# Tuning a minibinder against a DUF1617 family protein

The target is a DUF1617 family protein from Lactobacillaceae: MSKLIEFKNADLVPVGNFLAQAKLKGKASRGRTKLIKLLEDKNKEYNEDREEIRDPYFAKDDEGKSIVKDDKYVLKDETKADDLNKELIDLANENSKIEFTEYSEKFKALYEALNNYDYELSNADAVLYDLVLDQLENNFEKEGK

The starting binder has 63 residues: MLTPRERRLAELKEFYGPILRFMLAQGDEEGYEEAVELLREKGDESLARQVVREVQADFERRQ

This is the structural model for those sequences.
Amino acid sequence: MSKLIEFKNADLVPVGNFLAQAKLKGKASRGRTKLIKLLEDKNKEYNEDREEIRDPYFAKDDEGKSIVKDDKYVLKDETKADDLNKELIDLANENSKIEFTEYSEKFKALYEALNNYDYELSNADAVLYDLVLDQLENNFEKEGK
Amino acid sequence: MLTPRERRLAELKEFYGPILRFMLAQGDEEGYEEAVELLREKGDESLARQVVREVQADFERRQ
Repeated sequence: MSKLIEFKNADLVPVGNFLAQAKLKGKASRGRTKLIKLLEDKNKEYNEDREEIRDPYFAKDDEGKSIVKDDKYVLKDETKADDLNKELIDLANENSKIEFTEYSEKFKALYEALNNYDYELSNADAVLYDLVLDQLENNFEKEGK
Repeated sequence: MLTPRERRLAELKEFYGPILRFMLAQGDEEGYEEAVELLREKGDESLARQVVREVQADFERRQ
């Protein structure tokens, strides 16, 4: 059975930043570092997908290169700006899926450490903590029972 | 306007910078080395080296 966690693309950077500052030791700390690496892999894909969505909307020169004016790309058709924005919002709200089966021991240690996390969290960090904990819990509560 | 290479560097700094700085501040040499190894697995050793150099320079300036 595959071990899988999911985050909205818009949450990849904030979740990674929360994890970097979490007070963790030993295997849990190693698991957090591995998760940051996997989040970055997905964020790279997310940025590439954003570029693929945006590029067809940009005006091109005679050589097929996107035209730059005032340090910005120019839309072929300004009446399509709302369509582009909707596609980008939809992409930001899609989930990136992280498979972690070969790192399961590290991620279990991370889950246990976060589940017992006794440090105060800002309101923003509490949301990100809950997102991470919920995803790990979905995988390890089934196994740990 | 950032070139693709500059954009990639910024992405790597965003994700790896904080954890590298945290490990240096904690004196966690093993954690630091592991994070550097993972950064190098991204395939562009030149960019990875630049991230590490900038993190180390920033850390030394703050000591």

The site is a mostly helical surface where the target's nonpolar V13, A20, I36 and L39 lie near its charged R30, R32, K37, E40 and D41. All structures and outcomes here are computed, and none has been tested experimentally. Changes always refer to the binder, and each trial builds on, and is compared with, the current lead.

## Along the two helices

What does K13A/F22R do to helix 1, where K13 has no steady contact and F22 only grazes target A20, Q21, A22 and R32?

It is predicted to strengthen binding greatly and becomes the current lead. The binder shifts, settling R22 against target A20 and Q21 and bringing I19 to target G16. A13 makes no lasting contact. Arginine may suit this partly polar edge, though either change could be responsible.

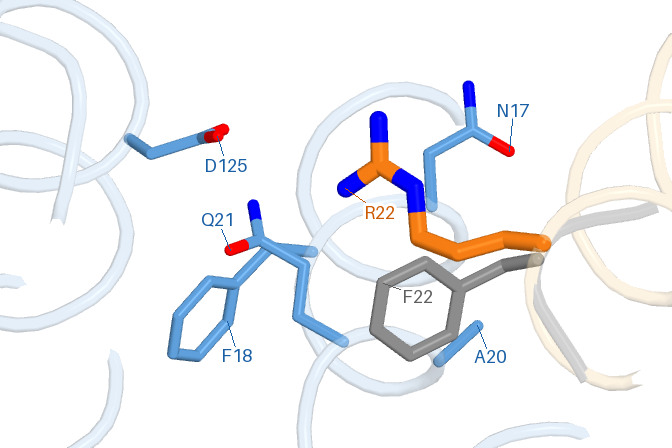
F22R near target A20 and Q21, with the old side chain gray, the new one orange and target residues blue. The close-ups each come from a single predicted structure, whose polar contacts are dashed; only those that persist from model to model count as bonds in the text.

Q26 hydrogen-bonds to the backbone of target Q21, while E34 in helix 2 bonds to target S29 and T33 and touches R30. How does Q26E/E34Q fare?

Predicted binding is about the same, so the current lead stays. E26 loses the backbone bond, and Q34 keeps both its hydrogen bonds, which need no charge.

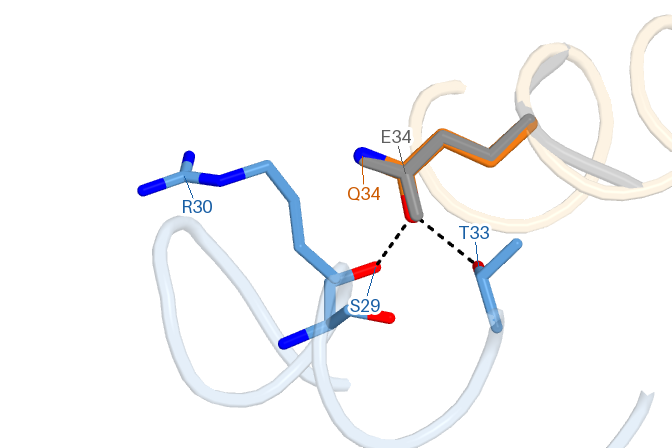
E34Q beside target S29, R30 and T33.

What follows from F15Q/L38D, given that F15 nestles among target V13, L39, E40 and N43, and L38 covers target T33, I36 and K37?

The result is a predicted loss. The binder moves, Q15 makes a backbone hydrogen bond with target K37, and D38 pairs with target K34. These polar links probably cannot repay the lost nonpolar packing.

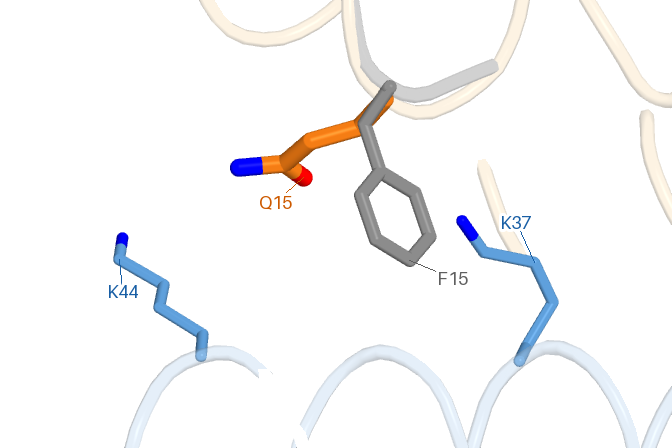
F15Q with target K37 and K44.

The terminal M1 brushes target V68 and Y73, and R8 forms a salt bridge with target E40 and leans on K44. What about M1N/R8A?

A predicted gain makes this the current lead. N1 skims target K65, A8 has no steady partner, and L12 now meets target E40. Binder E11 no longer sits close to that like-charged residue, which may offset the lost bridge.

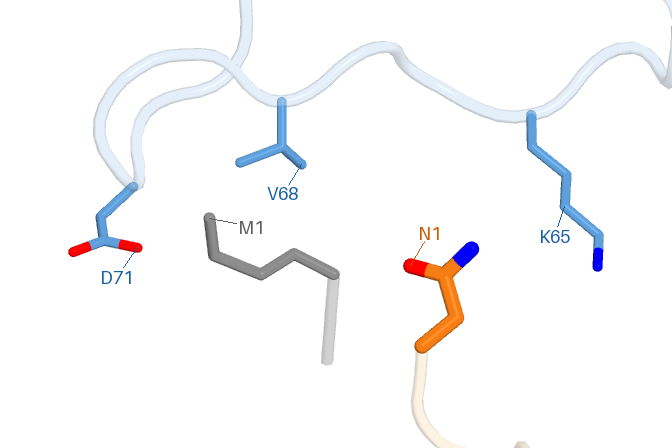
M1N near target K65, V68 and D71.

## Helix 1 and the turn

How does Y16H/D28Y fare, when Y16 rests on target E40 and the loop residue D28 pairs with target R32?

The predicted loss is large, and the binder can no longer be placed reliably. Tyrosine cannot keep the salt bridge and histidine offers a smaller ring, so either could contribute.

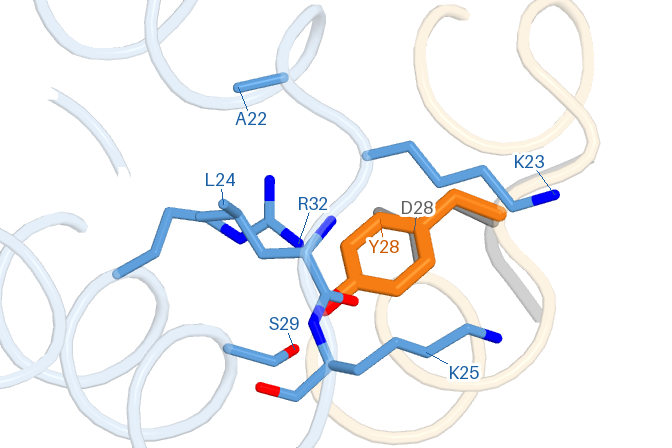
D28Y near target K25, S29 and R32.

A8 has no steady contact, Q26 touches target Q21, and E34 meets target S29, R30 and T33. What does A8R/Q26N/E34D bring?

It is predicted to strengthen binding and takes over as the current lead. R8 regains its bridge to target E40, N26 hydrogen-bonds to both the backbone and side chain of target Q21, and D34 touches only target T33. The added polar links plausibly help. With R8 and E11's closeness to target E40 both back, neither position clearly explains the earlier gain.

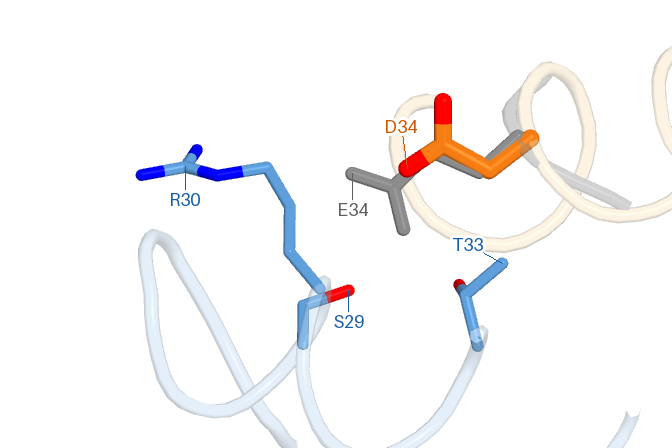
E34D alongside target S29, R30 and T33.

What happens with Y16R/R22Q, now that Y16 lies against target I36 and E40, and R22 against target N17 and A20?

Predicted binding weakens sharply, with no dependable arrangement of the complex. Arginine might seem a match for target E40, but it probably replaces the ring poorly beside I36. R22Q may share the blame.

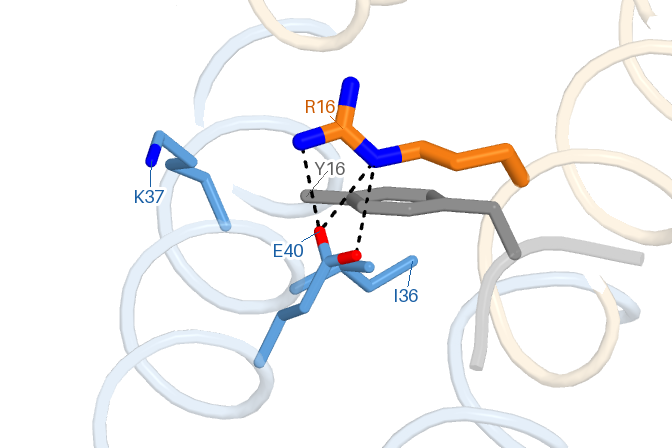
Y16R near target I36, K37 and E40.

E11 hydrogen-bonds to target N47, touches K44 and sits near E40, while F15 occupies its patch by target V13 and L39. How does E11D/F15Y compare?

The prediction is essentially unchanged, and the current lead stands. Y15 keeps the ring's contacts and adds a hydrogen bond to the backbone of target L12, while the shorter D11 scarcely reaches target N47. The two effects may cancel, or both may be small.

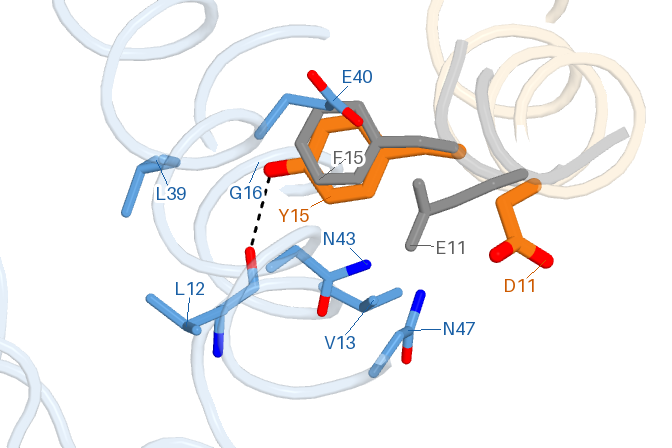
E11D/F15Y among target L12, V13, L39, E40 and N47.

In helix 2, E30 pairs with target R30 and bonds to the backbone of target G26, and G31 grazes target S29 and R32. What does E30Q/G31A do?

It is predicted to weaken binding. Q30 holds neither link, and A31 makes only glancing contacts. Losing the negative charge is a likely cause, although the added methyl may also matter.

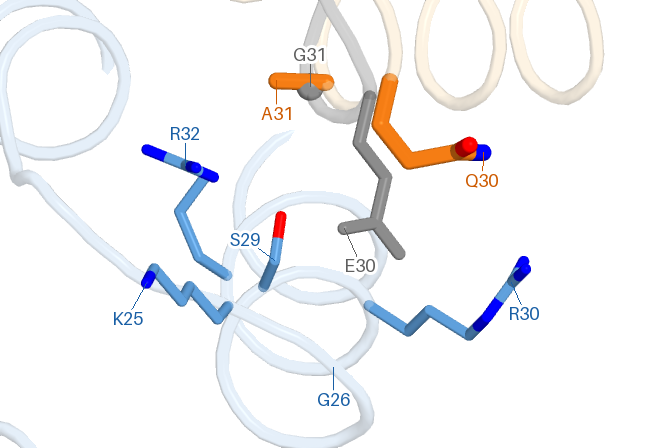
E30Q/G31A near target G26, S29, R30 and R32.

## The nonpolar patch and its charged rim

What comes of R8Y/F15K/D34S, which alters the bridge to target E40, the ring by target V13 and L39, and the contact with target T33?

A large predicted loss follows, and the binder's position becomes uncertain. Since an earlier lead managed without R8, putting a charge into the F15 patch is the stronger suspect, though it is not isolated.

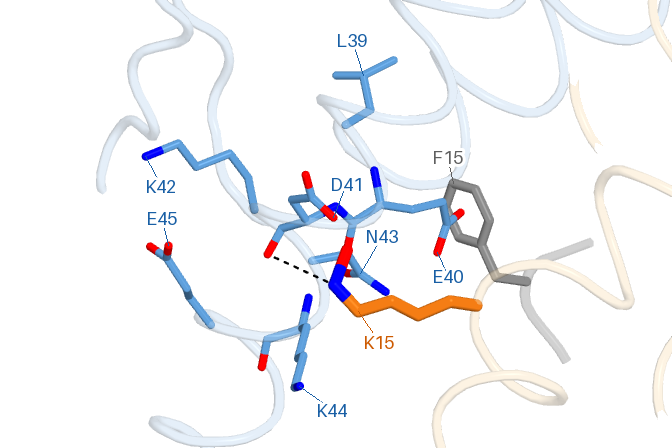
F15K near target L39, E40 and N43.

E11 bonds to target N47, I19 fits against target G16, A20 and I36, and K42 bonds to the backbone of target K37 and pairs with E40 and D41. How does E11Q/I19D/K42E fare?

It is predicted to weaken binding severely, leaving no trustworthy model of the complex. D19 would bring charge to a nonpolar surface, and E42 would face two acids. Either could be costly.

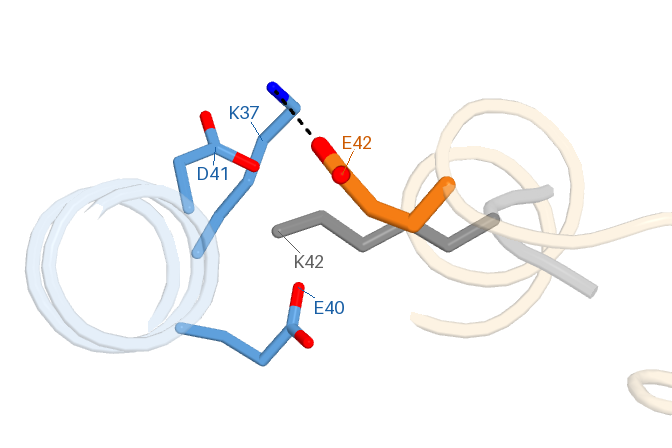
K42E facing target K37, E40 and D41.

And F15L/E30I, which replaces the ring by target V13 and L39 and the acid paired with target R30?

The predicted loss is large, with no convincing placement. Leucine may underfill the ring's space, but the loss of E30's charge prevents a clean conclusion.

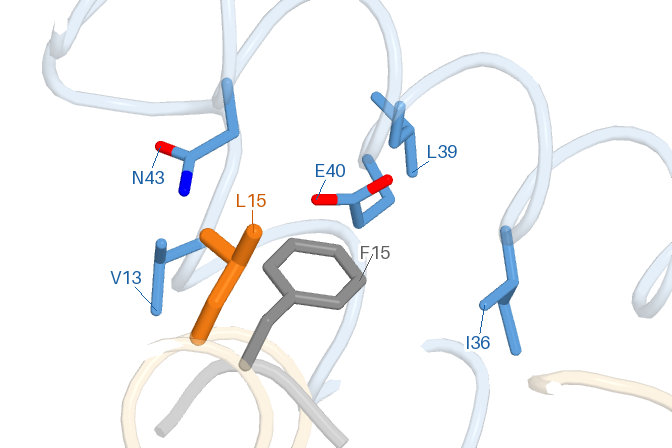
F15L among target V13, I36, L39, E40 and N43.

## Edges and centre

N1 only skims target K65, and L38 lies on target T33 and K37. What does N1M/L38H change?

Predicted binding holds level, and the current lead is kept. M1 has no steady contact, while H38 retains both of leucine's partners and adds target K34. This edge apparently accepts a polar ring.

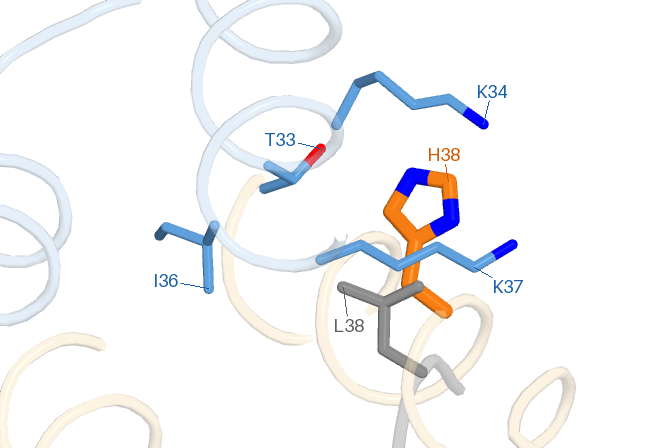
L38H beside target T33, K34 and K37.

How does N26W/D34Y/K42Q fare, with N26 bonded to target Q21, D34 touching target T33, and K42 paired with target E40 and D41?

This is a predicted loss. W26 spreads over target Q21, A22 and K23, Y34 reaches target R30, and Q42 hydrogen-bonds to both acids. The broader contact seemingly cannot replace N26's hydrogen bonds and K42's salt bridges.

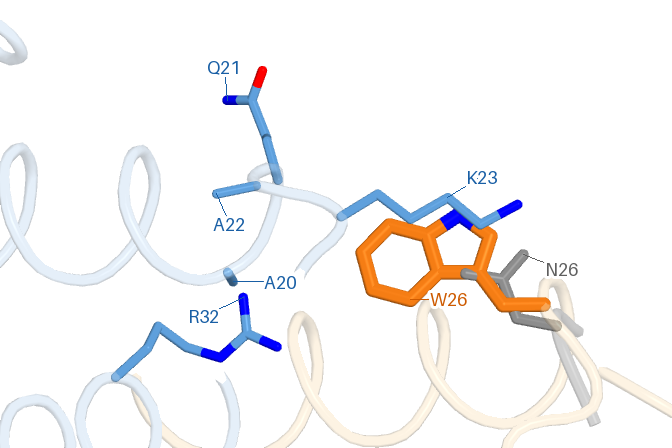
N26W near target Q21, A22 and K23.

What about I19L/D34T, where I19 meets target G16, A20 and I36, and D34 meets target T33?

Binding is predicted to weaken greatly, and no reliable placement emerges. The earlier contacts do not explain so large an effect. Leucine's different branching may fit poorly, or threonine may disturb helix 2.

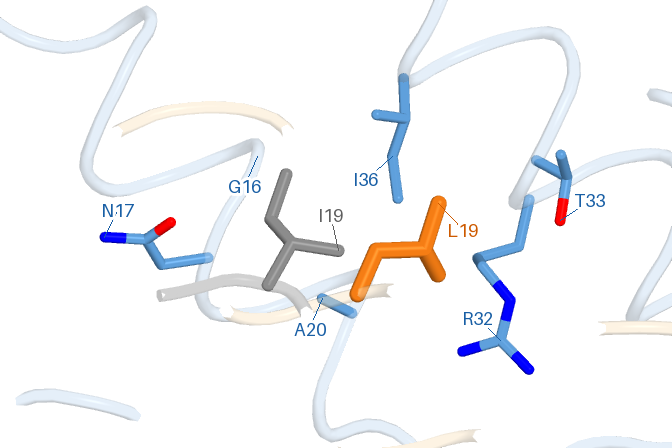
I19L among target G16, A20 and I36.

E11 touches target K44 and bonds to N47, and R22 lies along target N17 and A20. What does E11Q/R22S do?

There is no clear predicted change, so the current lead remains. Q11 still touches target N47, and S22 still touches target A20. Neither charge seems essential, which points to the partner changes in the earlier losses involving E11Q and R22Q.

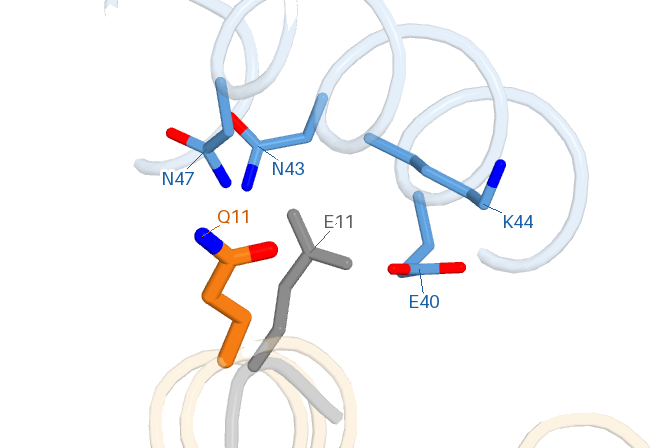
E11Q near target E40, K44 and N47.

## What the target wants

The best design comes from the sixth trial and carries M1N/K13A/F22R/Q26N/E34D, with R8 restored: NLTPRERRLAELAEFYGPILRRMLANGDEEGYEDAVELLREKGDESLARQVVREVQADFERRQ

Its interface is modelled with confidence, and it is predicted to bind far more strongly than the start.

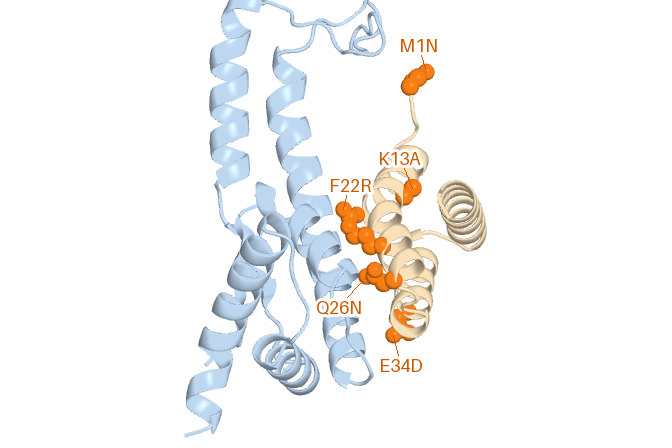
The final complex, with the target pale blue, the binder pale orange and side chains that differ from the start as orange spheres.

The predictions favor a packed centre on helix 1: phenylalanine or tyrosine at 15 against target V13 and L39, tyrosine at 16 beside target I36, and isoleucine at 19 over target G16 and A20. Around it they favor complementary charges, with binder D28 and E30 facing target R32 and R30, and binder K42 and, less critically, R8 facing target E40. Asparagine at 26 suits the hydrogen-bonding groups of target Q21.

Binder positions 1, 11, 22 and 38 allow some variety, and 34 accepts aspartate, glutamate or glutamine. The predictions argue against charge or smaller side chains in the centre, removing the acids at 28 and 30, and losing the positive charge at 42. Because every trial combines changes, these preferences remain inferences.